# Mutations in a minibinder against a Ponticaulis YbjN domain-containing protein

The target is a YbjN domain-containing protein from Ponticaulis, possibly a single domain of it. Its site combines an acidic, partly hydrophobic helix with a nearby basic loop.

Target sequence: MANADPFRIQDLKAELLENGIENVSEAILYGQPMISGRMNRFAFNVGLRDCARMNSDDDLYCTEAAFKSCAVIIPNRSRQDFLELTNKYKLSRRMGYMALDDREQLGTLLCVQNNSFFNDENILDFDEIELWSQTVEDFRSFLIDEAVELLDMSVL

Starting binder, an 89-residue helical minibinder: RKSRLERRLDRVERTAEEEGDEEVLEALERRVELKKQIRALRKKVKAKKESGDDDDDEEDEEELKELRQEHKEVMISLYKALPPYAADQ

Backbone model:
Amino acid sequence: MANADPFRIQDLKAELLENGIENVSEAILYGQPMISGRMNRFAFNVGLRDCARMNSDDDLYCTEAAFKSCAVIIPNRSRQDFLELTNKYKLSRRMGYMALDDREQLGTLLCVQNNSFFNDENILDFDEIELWSQTVEDFRSFLIDEAVELLDMSVL
Amino acid sequence: RKSRLERRLDRVERTAEEEGDEEVLEALERRVELKKQIRALRKKVKAKKESGDDDDDEEDEEELKELRQEHKEVMISLYKALPPYAADQ
Repeated sequence: MANADPFRIQDLKAELLENGIENVSEAILYGQPMISGRMNRFAFNVGLRDCARMNSDDDLYCTEAAFKSCAVIIPNRSRQDFLELTNKYKLSRRMGYMALDDREQLGTLLCVQNNSFFNDENILDFDEIELWSQTVEDFRSFLIDEAVELLDMSVL
Repeated sequence: RKSRLERRLDRVERTAEEEGDEEVLEALERRVELKKQIRALRKKVKAKKESGDDDDDEEDEEELKELRQEHKEVMISLYKALPPYAADQ
């Protein structure tokens, strides 16, 4: 995967704040640098890849951002039933994909994720950031329509 | 050189051309124009702040907010024009 121009993580943070994201903070999760935030009571994170510091800056520059939001669900159906929901989401989704993650200590998770590459001129492509809110709303609406019972939308 | 979103929007454009969907075509053109305007205005505002000349910043910042809101509305309409993932496969 070549040809993506790096973006400065402070510019990504500013873009998130411009879009009304709350509690924007930097962290490291499983050795991966990330930015955490909250939108309309949903927590999400942005995993960062291909990151380096430039000679003249203290800031990190990266080429890829992966947006992810998870819901902690009540596992009142079989694992296969939840996997079928992820397939159903795939058939109807416009952006992002849904996955079941039942390996986490925090319980059973359904997550939506969108991977983005930022190209051209060290300028963050704010198209994808502006669409992330809609992607999370589609995920939430899907869970409601399928009567998935939730504990929390705040888990990574 | 093209993001996944750009490639998908290219396909939306071709479909809109074939179907004569003028609203989608207009939104695609407006998206490009808005991005140019926003980027230019951001550079202007950044240059003023670095030089210490902030007398005009409030007007530029308000214009930037308006352009960003319009861009958001355009992107929501284009999001609705994106086909479901299965239809693209």

The target helix spans F126 to D138, and the loop R93 to G96. All structures and mutational effects here come from prediction, not measurement. Mutations are always in the binder, and each variant is compared with the template, the best design up to that point.

## R39->N + R42->Q

Probably, R39->N + R42->Q leaves the binder holding the target about as tightly. In helix 2, position 39 stops packing on target I123 and only grazes F126. Position 42 trades a salt bridge with target E15 for a hydrogen bond to E18, so neither charge appears essential here. The template is unchanged.

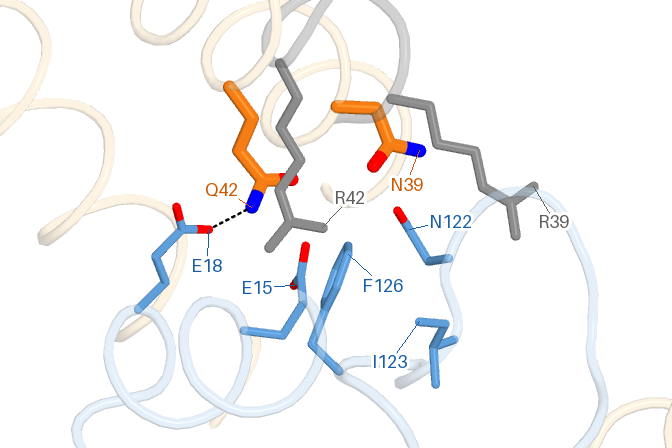
R39->N + R42->Q near target E15, E18, I123 and F126, with old side chains gray, new ones orange and target residues blue. Throughout, dashed lines are the polar contacts of just the one model drawn; the text follows the consensus of the predictions, so the two can differ.

## K2->E + R4->K + Y85->Q

Predicted binding improves after K2->E + R4->K + Y85->Q. Positions 2 and 4 have little target contact before or after. In the binder's tail, Q85 gives up tyrosine's packing on target K90 and R93 but keeps the backbone pairing with R93. It adds hydrogen bonds to the R93 and G96 backbone and packs on R94 and M95. A flexible amide plausibly suits this loop, though its effect is not isolated. This variant becomes the template.

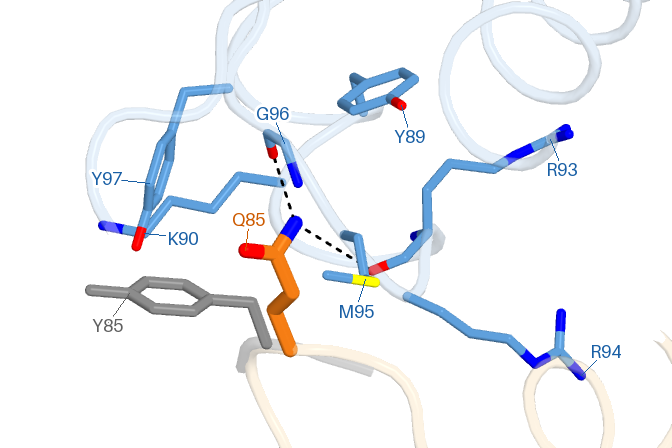
Y85->Q beside target K90 and R93 to G96.

## L5->H + H71->G

L5->H + H71->G is expected to strengthen the complex. In helix 1, H5 retains leucine's packing on target L131 and adds a hydrogen bond to E128. In helix 3, glycine forfeits H71's packing on target F126 and D127 and its hydrogen bond to D127. Binder L34 and M75 now pack on F126, suggesting that removing the side chain lets the ring settle between them. Both mutations are carried forward.

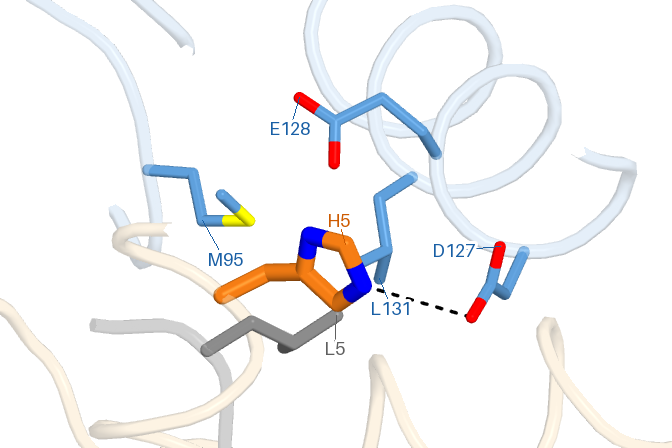
L5->H beside target M95, D127, E128 and L131.

## R31->Y + R42->Q

R31->Y + R42->Q probably leaves the binder much more weakly bound, and no reliable pose emerges. In the template, R31 of helix 2 forms a salt bridge with target D127, and R42 with E15 and E18. Because Q42 was tolerated earlier, on a different background, the lost charge at 31 is the likelier cause. The template stays.

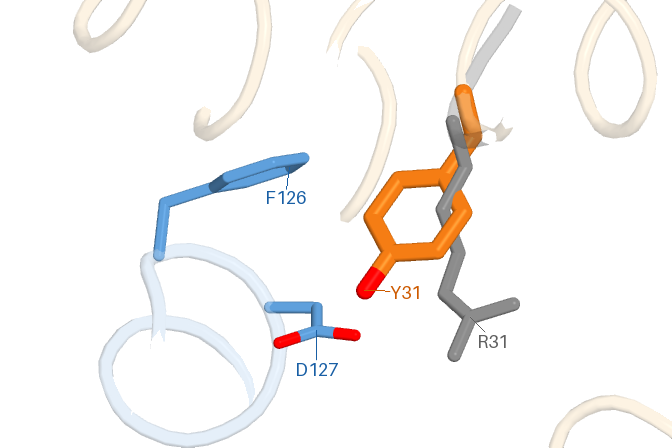
R31->Y near target F126 and D127, with the variant laid onto the template's pose.

## G71->W + I76->Q

Predicted binding deteriorates sharply after G71->W + I76->Q. Tryptophan packs on target F126 and D127, where glycine made scant contact, but binder L34 and M75 lose F126. The large ring may obstruct that packing. Farther along helix 3, Q76 keeps isoleucine's contact with target Q134 but loses E130. Neither mutation is kept.

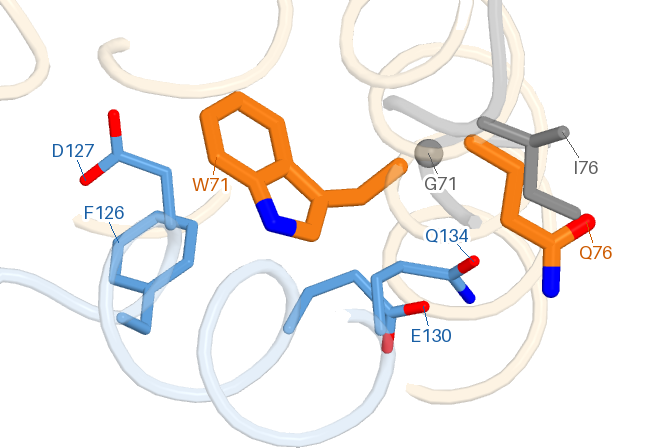
G71->W + I76->Q beside target F126, D127, E130 and Q134.

## G71->M + M75->R

G71->M + M75->R is expected to weaken the complex greatly, and the binder cannot be placed with confidence. In the template, M75 of helix 3 packs on target F126, D127, E130 and L131. Arginine might complement the acids, but it probably fits poorly against the hydrophobic residues, while M71 refills the space beside F126. The template is retained.

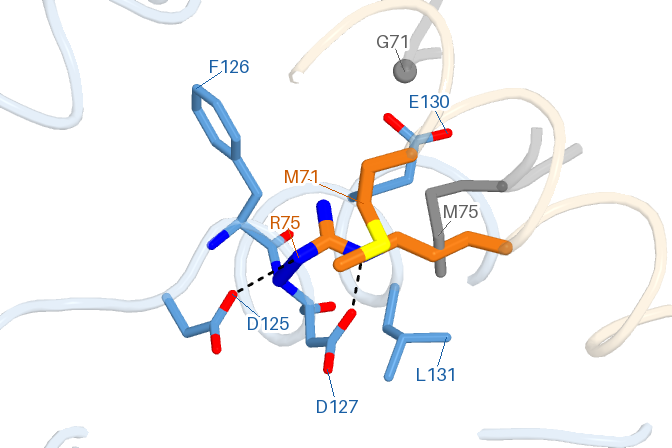
G71->M + M75->R near target F126, D127, E130 and L131.

## R42->M + M75->G

Probably, R42->M + M75->G leaves the binder holding the target far less tightly. M42 cannot form arginine's salt bridges with target E15 and E18. G75 only brushes E130, abandoning methionine's central packing, and glycine may also destabilize the helix. Binder H5 loses target E128, and K35 its salt bridge with D127. The variant is dropped.

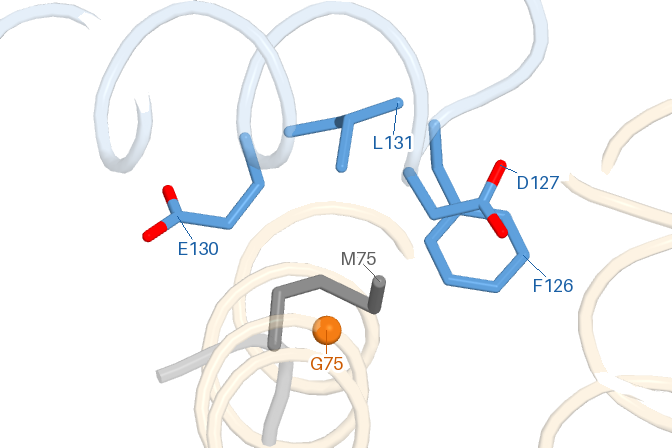
M75->G opposite target F126, D127, E130 and L131.

## R31->F + R39->Y

Predicted binding falls steeply after R31->F + R39->Y, with no dependable pose. In the template, R39 makes only marginal contact with target D125, whereas R31 pairs with D127. Two aromatic rings replace positive charges facing an acidic surface, and the loss at 31 again seems the more costly. The template stands.

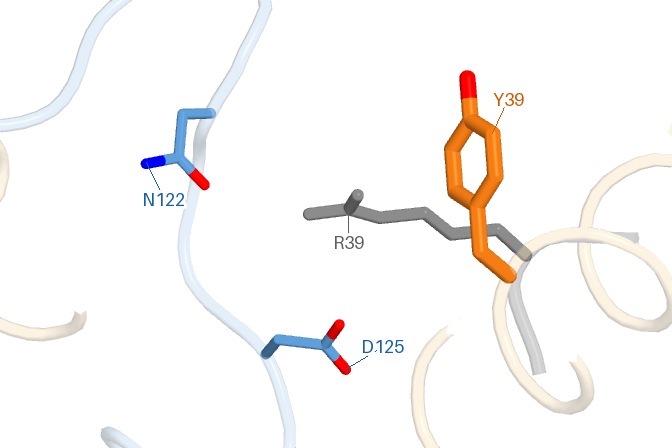
R39->Y near target N122 and D125, with the variant laid onto the template's pose.

## P83->E + Q85->I

P83->E + Q85->I is expected to weaken the complex severely. The pose shifts, and neither tail position keeps steady contact with the target. P83 had only grazed target R94, but may have stiffened the tail. Isoleucine lacks the amide with which Q85 bonded to the backbone of target R93 and G96. Neither mutation is carried forward.

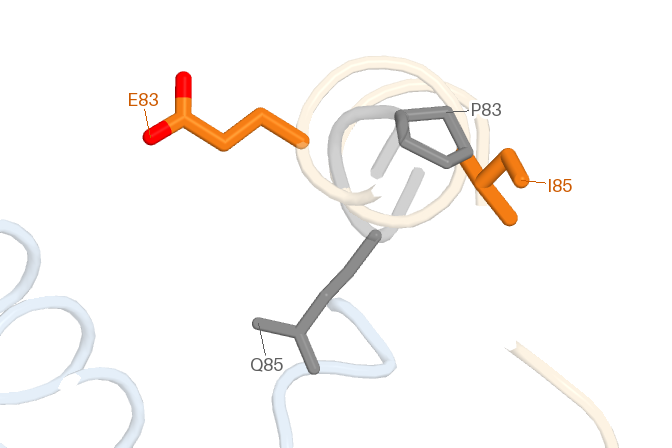
P83->E + Q85->I, with the old binder laid onto the new pose and no target residue near enough to draw.

## H5->L + R68->A + Y79->L

H5->L + R68->A + Y79->L probably leaves the binder less tightly bound. L5 still packs on target E128 and L131 but cannot hydrogen bond to E128. In helix 3, A68 loses arginine's salt bridge with target E18. L79 packs on target E130, L131 and Q134, but lacks tyrosine's contacts with R94 and M95 and its hydrogen bond to D138. Any of these losses could contribute, and the template is unchanged.

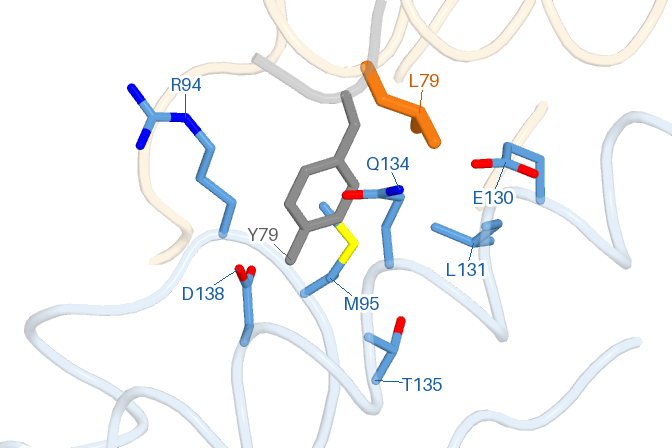
Y79->L among target R94, M95, L131, Q134 and D138.

## S3->N + A86->G

Predicted binding improves after S3->N + A86->G. Near the binder's N-terminus, S3 had only skimmed target E128, whereas N3 packs on S116 and hydrogen bonds to the F117 backbone in a target strand. In the tail, G86 exchanges alanine's packing on target L91 for a backbone hydrogen bond to it, perhaps through glycine's greater flexibility. This variant becomes the template.

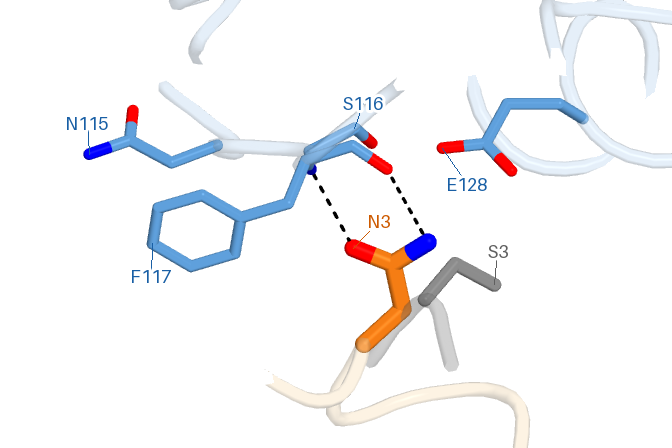
S3->N near target S116, F117 and E128.

## N3->S + R42->K

N3->S + R42->K is expected to leave the complex about as stable. Serine loses the packing on target S116 but keeps the hydrogen bond to F117, and lysine preserves the salt bridges with E15 and E18. Asparagine thus seems dispensable, hinting that G86 contributed to the preceding gain. The template keeps N3 and R42.

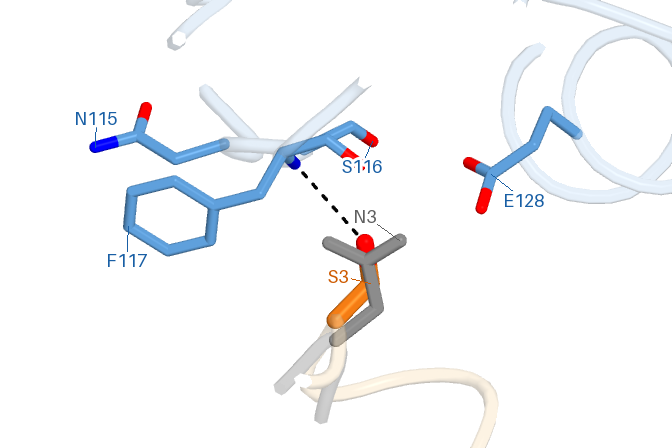
N3->S near target S116, F117 and E128.

## R31->Q + R42->N + G71->L

Probably, R31->Q + R42->N + G71->L leaves the binder holding the target far more loosely. The neutral amides make no lasting contact, forfeiting the salt bridges with target D127, E15 and E18. L71 packs on target F126 while binder L34, K35 and M75 lose it, resembling the displacement seen with tryptophan. The variant is set aside.

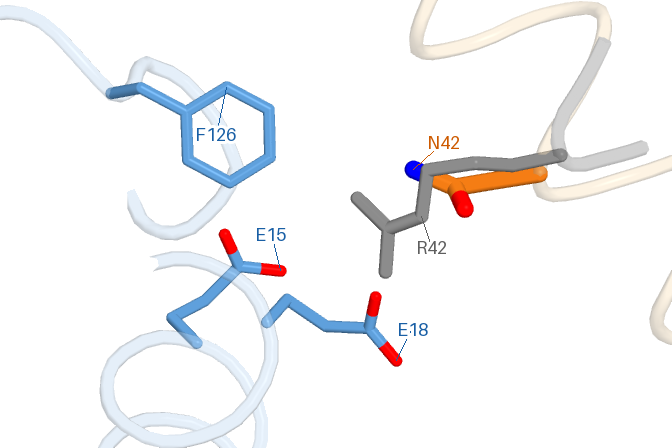
R42->N near target E15, E18 and F126.

## R31->E + L34->F + R68->Y

Predicted binding deteriorates greatly after R31->E + L34->F + R68->Y. E31 puts a negative charge beside target D127, likely turning attraction into repulsion. F34, though larger, loses leucine's packing on target F126. Y68 packs on target E18 and F126 but forms no salt bridge, and binder R1 and N3 lose target F117. The template stays.

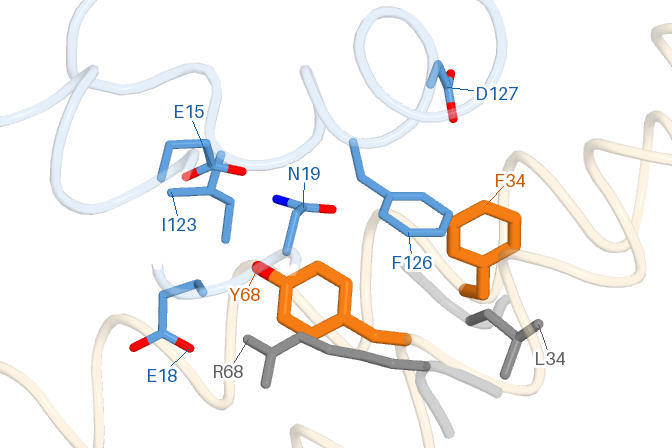
L34->F + R68->Y near target E15, E18, F126 and D127.

## R31->Y + R42->Q with N3 and G86

On the current template, R31->Y + R42->Q is again expected to weaken the complex greatly. This time a pose is obtained, in which Y31 packs on target F126 and D127 and hydrogen bonds to D127, apparently a poor substitute for the salt bridge. Q42 only grazes target E15, and binder N3 and H5 lose their hydrogen bonds to the target. The pair is not kept.

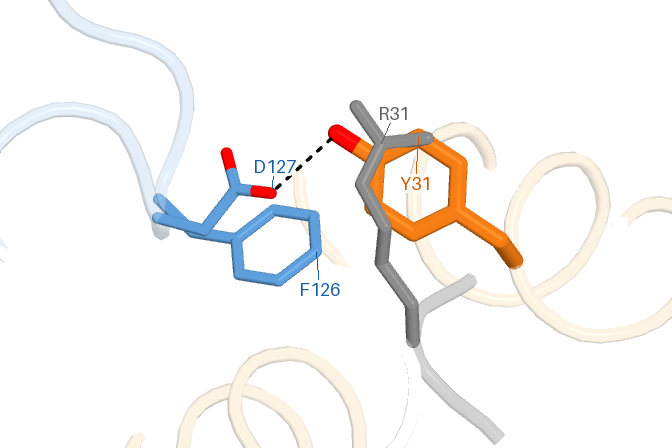
R31->Y beside target F126 and D127.

## R8->E + Q85->W

R8->E + Q85->W probably leaves the binder less tightly bound. In helix 1, E8 replaces a hydrogen bond to the backbone of target R94 with a salt bridge to its side chain. W85 packs on R94 but loses glutamine's hydrogen bonds, and binder Y79 loses its backbone bond to R94. The new charge pair does not appear to offset the loosened hold on the loop. The template is retained.

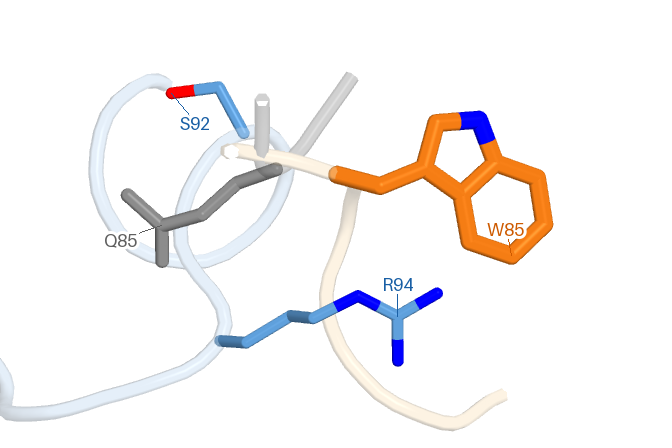
Q85->W near target S92 and R94, with the old binder laid onto the new pose.

## M75->N + Q85->D

Predicted binding drops sharply after M75->N + Q85->D, and the pose is too uncertain to interpret. Asparagine is short and polar, so it probably cannot reproduce methionine's packing on target F126 and L131. Aspartate could complement the basic loop, but cannot donate side-chain hydrogen bonds as glutamine does. Neither mutation is kept.

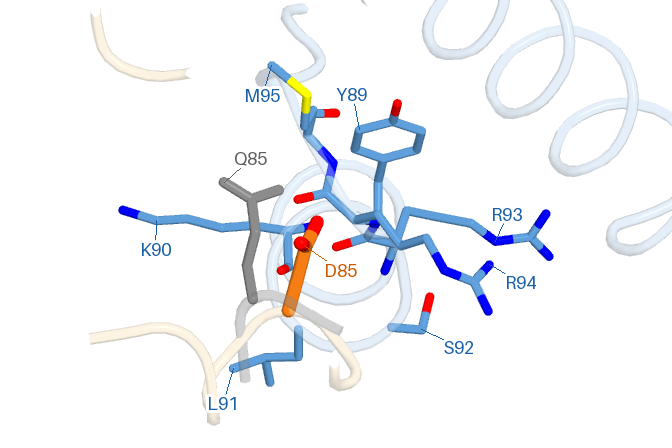
Q85->D near target K90 to M95, with the variant laid onto the template's pose.

## The final design and the target's preferences

The best design carries K2->E + S3->N + R4->K + L5->H + H71->G + Y85->Q + A86->G. Its interface is confidently modelled, and its predicted binding is far better than that of the starting binder.

Final binder sequence: RENKHERRLDRVERTAEEEGDEEVLEALERRVELKKQIRALRKKVKAKKESGDDDDDEEDEEELKELRQEGKEVMISLYKALPPQGADQ

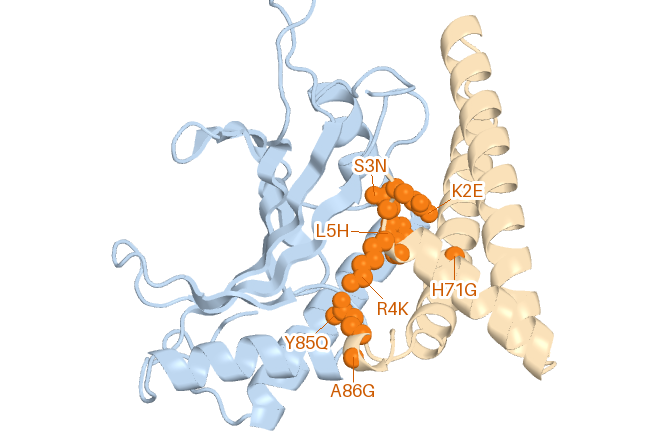
The final complex, with the target pale blue, the binder pale orange and side chains that differ from the start as orange spheres.

Because mutations came in groups, preferences at single positions remain inferences. Around target F126 and L131, the predictions favor hydrophobic packing from binder L34, I38 and M75, with glycine at 71 leaving room. Along the acidic surface they favor positive charge, especially binder R31 beside target D127, with K35 alongside and R68 facing E18. Position 42 accepts arginine or lysine, and tolerated glutamine in one setting.

At the target loop, the favored binder has Y79 reaching from R94 and M95 across to D138, and Q85 and G86 hydrogen bonding to the target backbone. Near the N-terminus, H5 bonds to target E128, and either asparagine or serine at 3 reaches the F117 backbone.

The predictions argue against bulk at binder position 71, neutral or acidic residues at 31, and small or polar replacements for M75. They also disfavor hydrophobic, aromatic or acidic residues in place of Q85.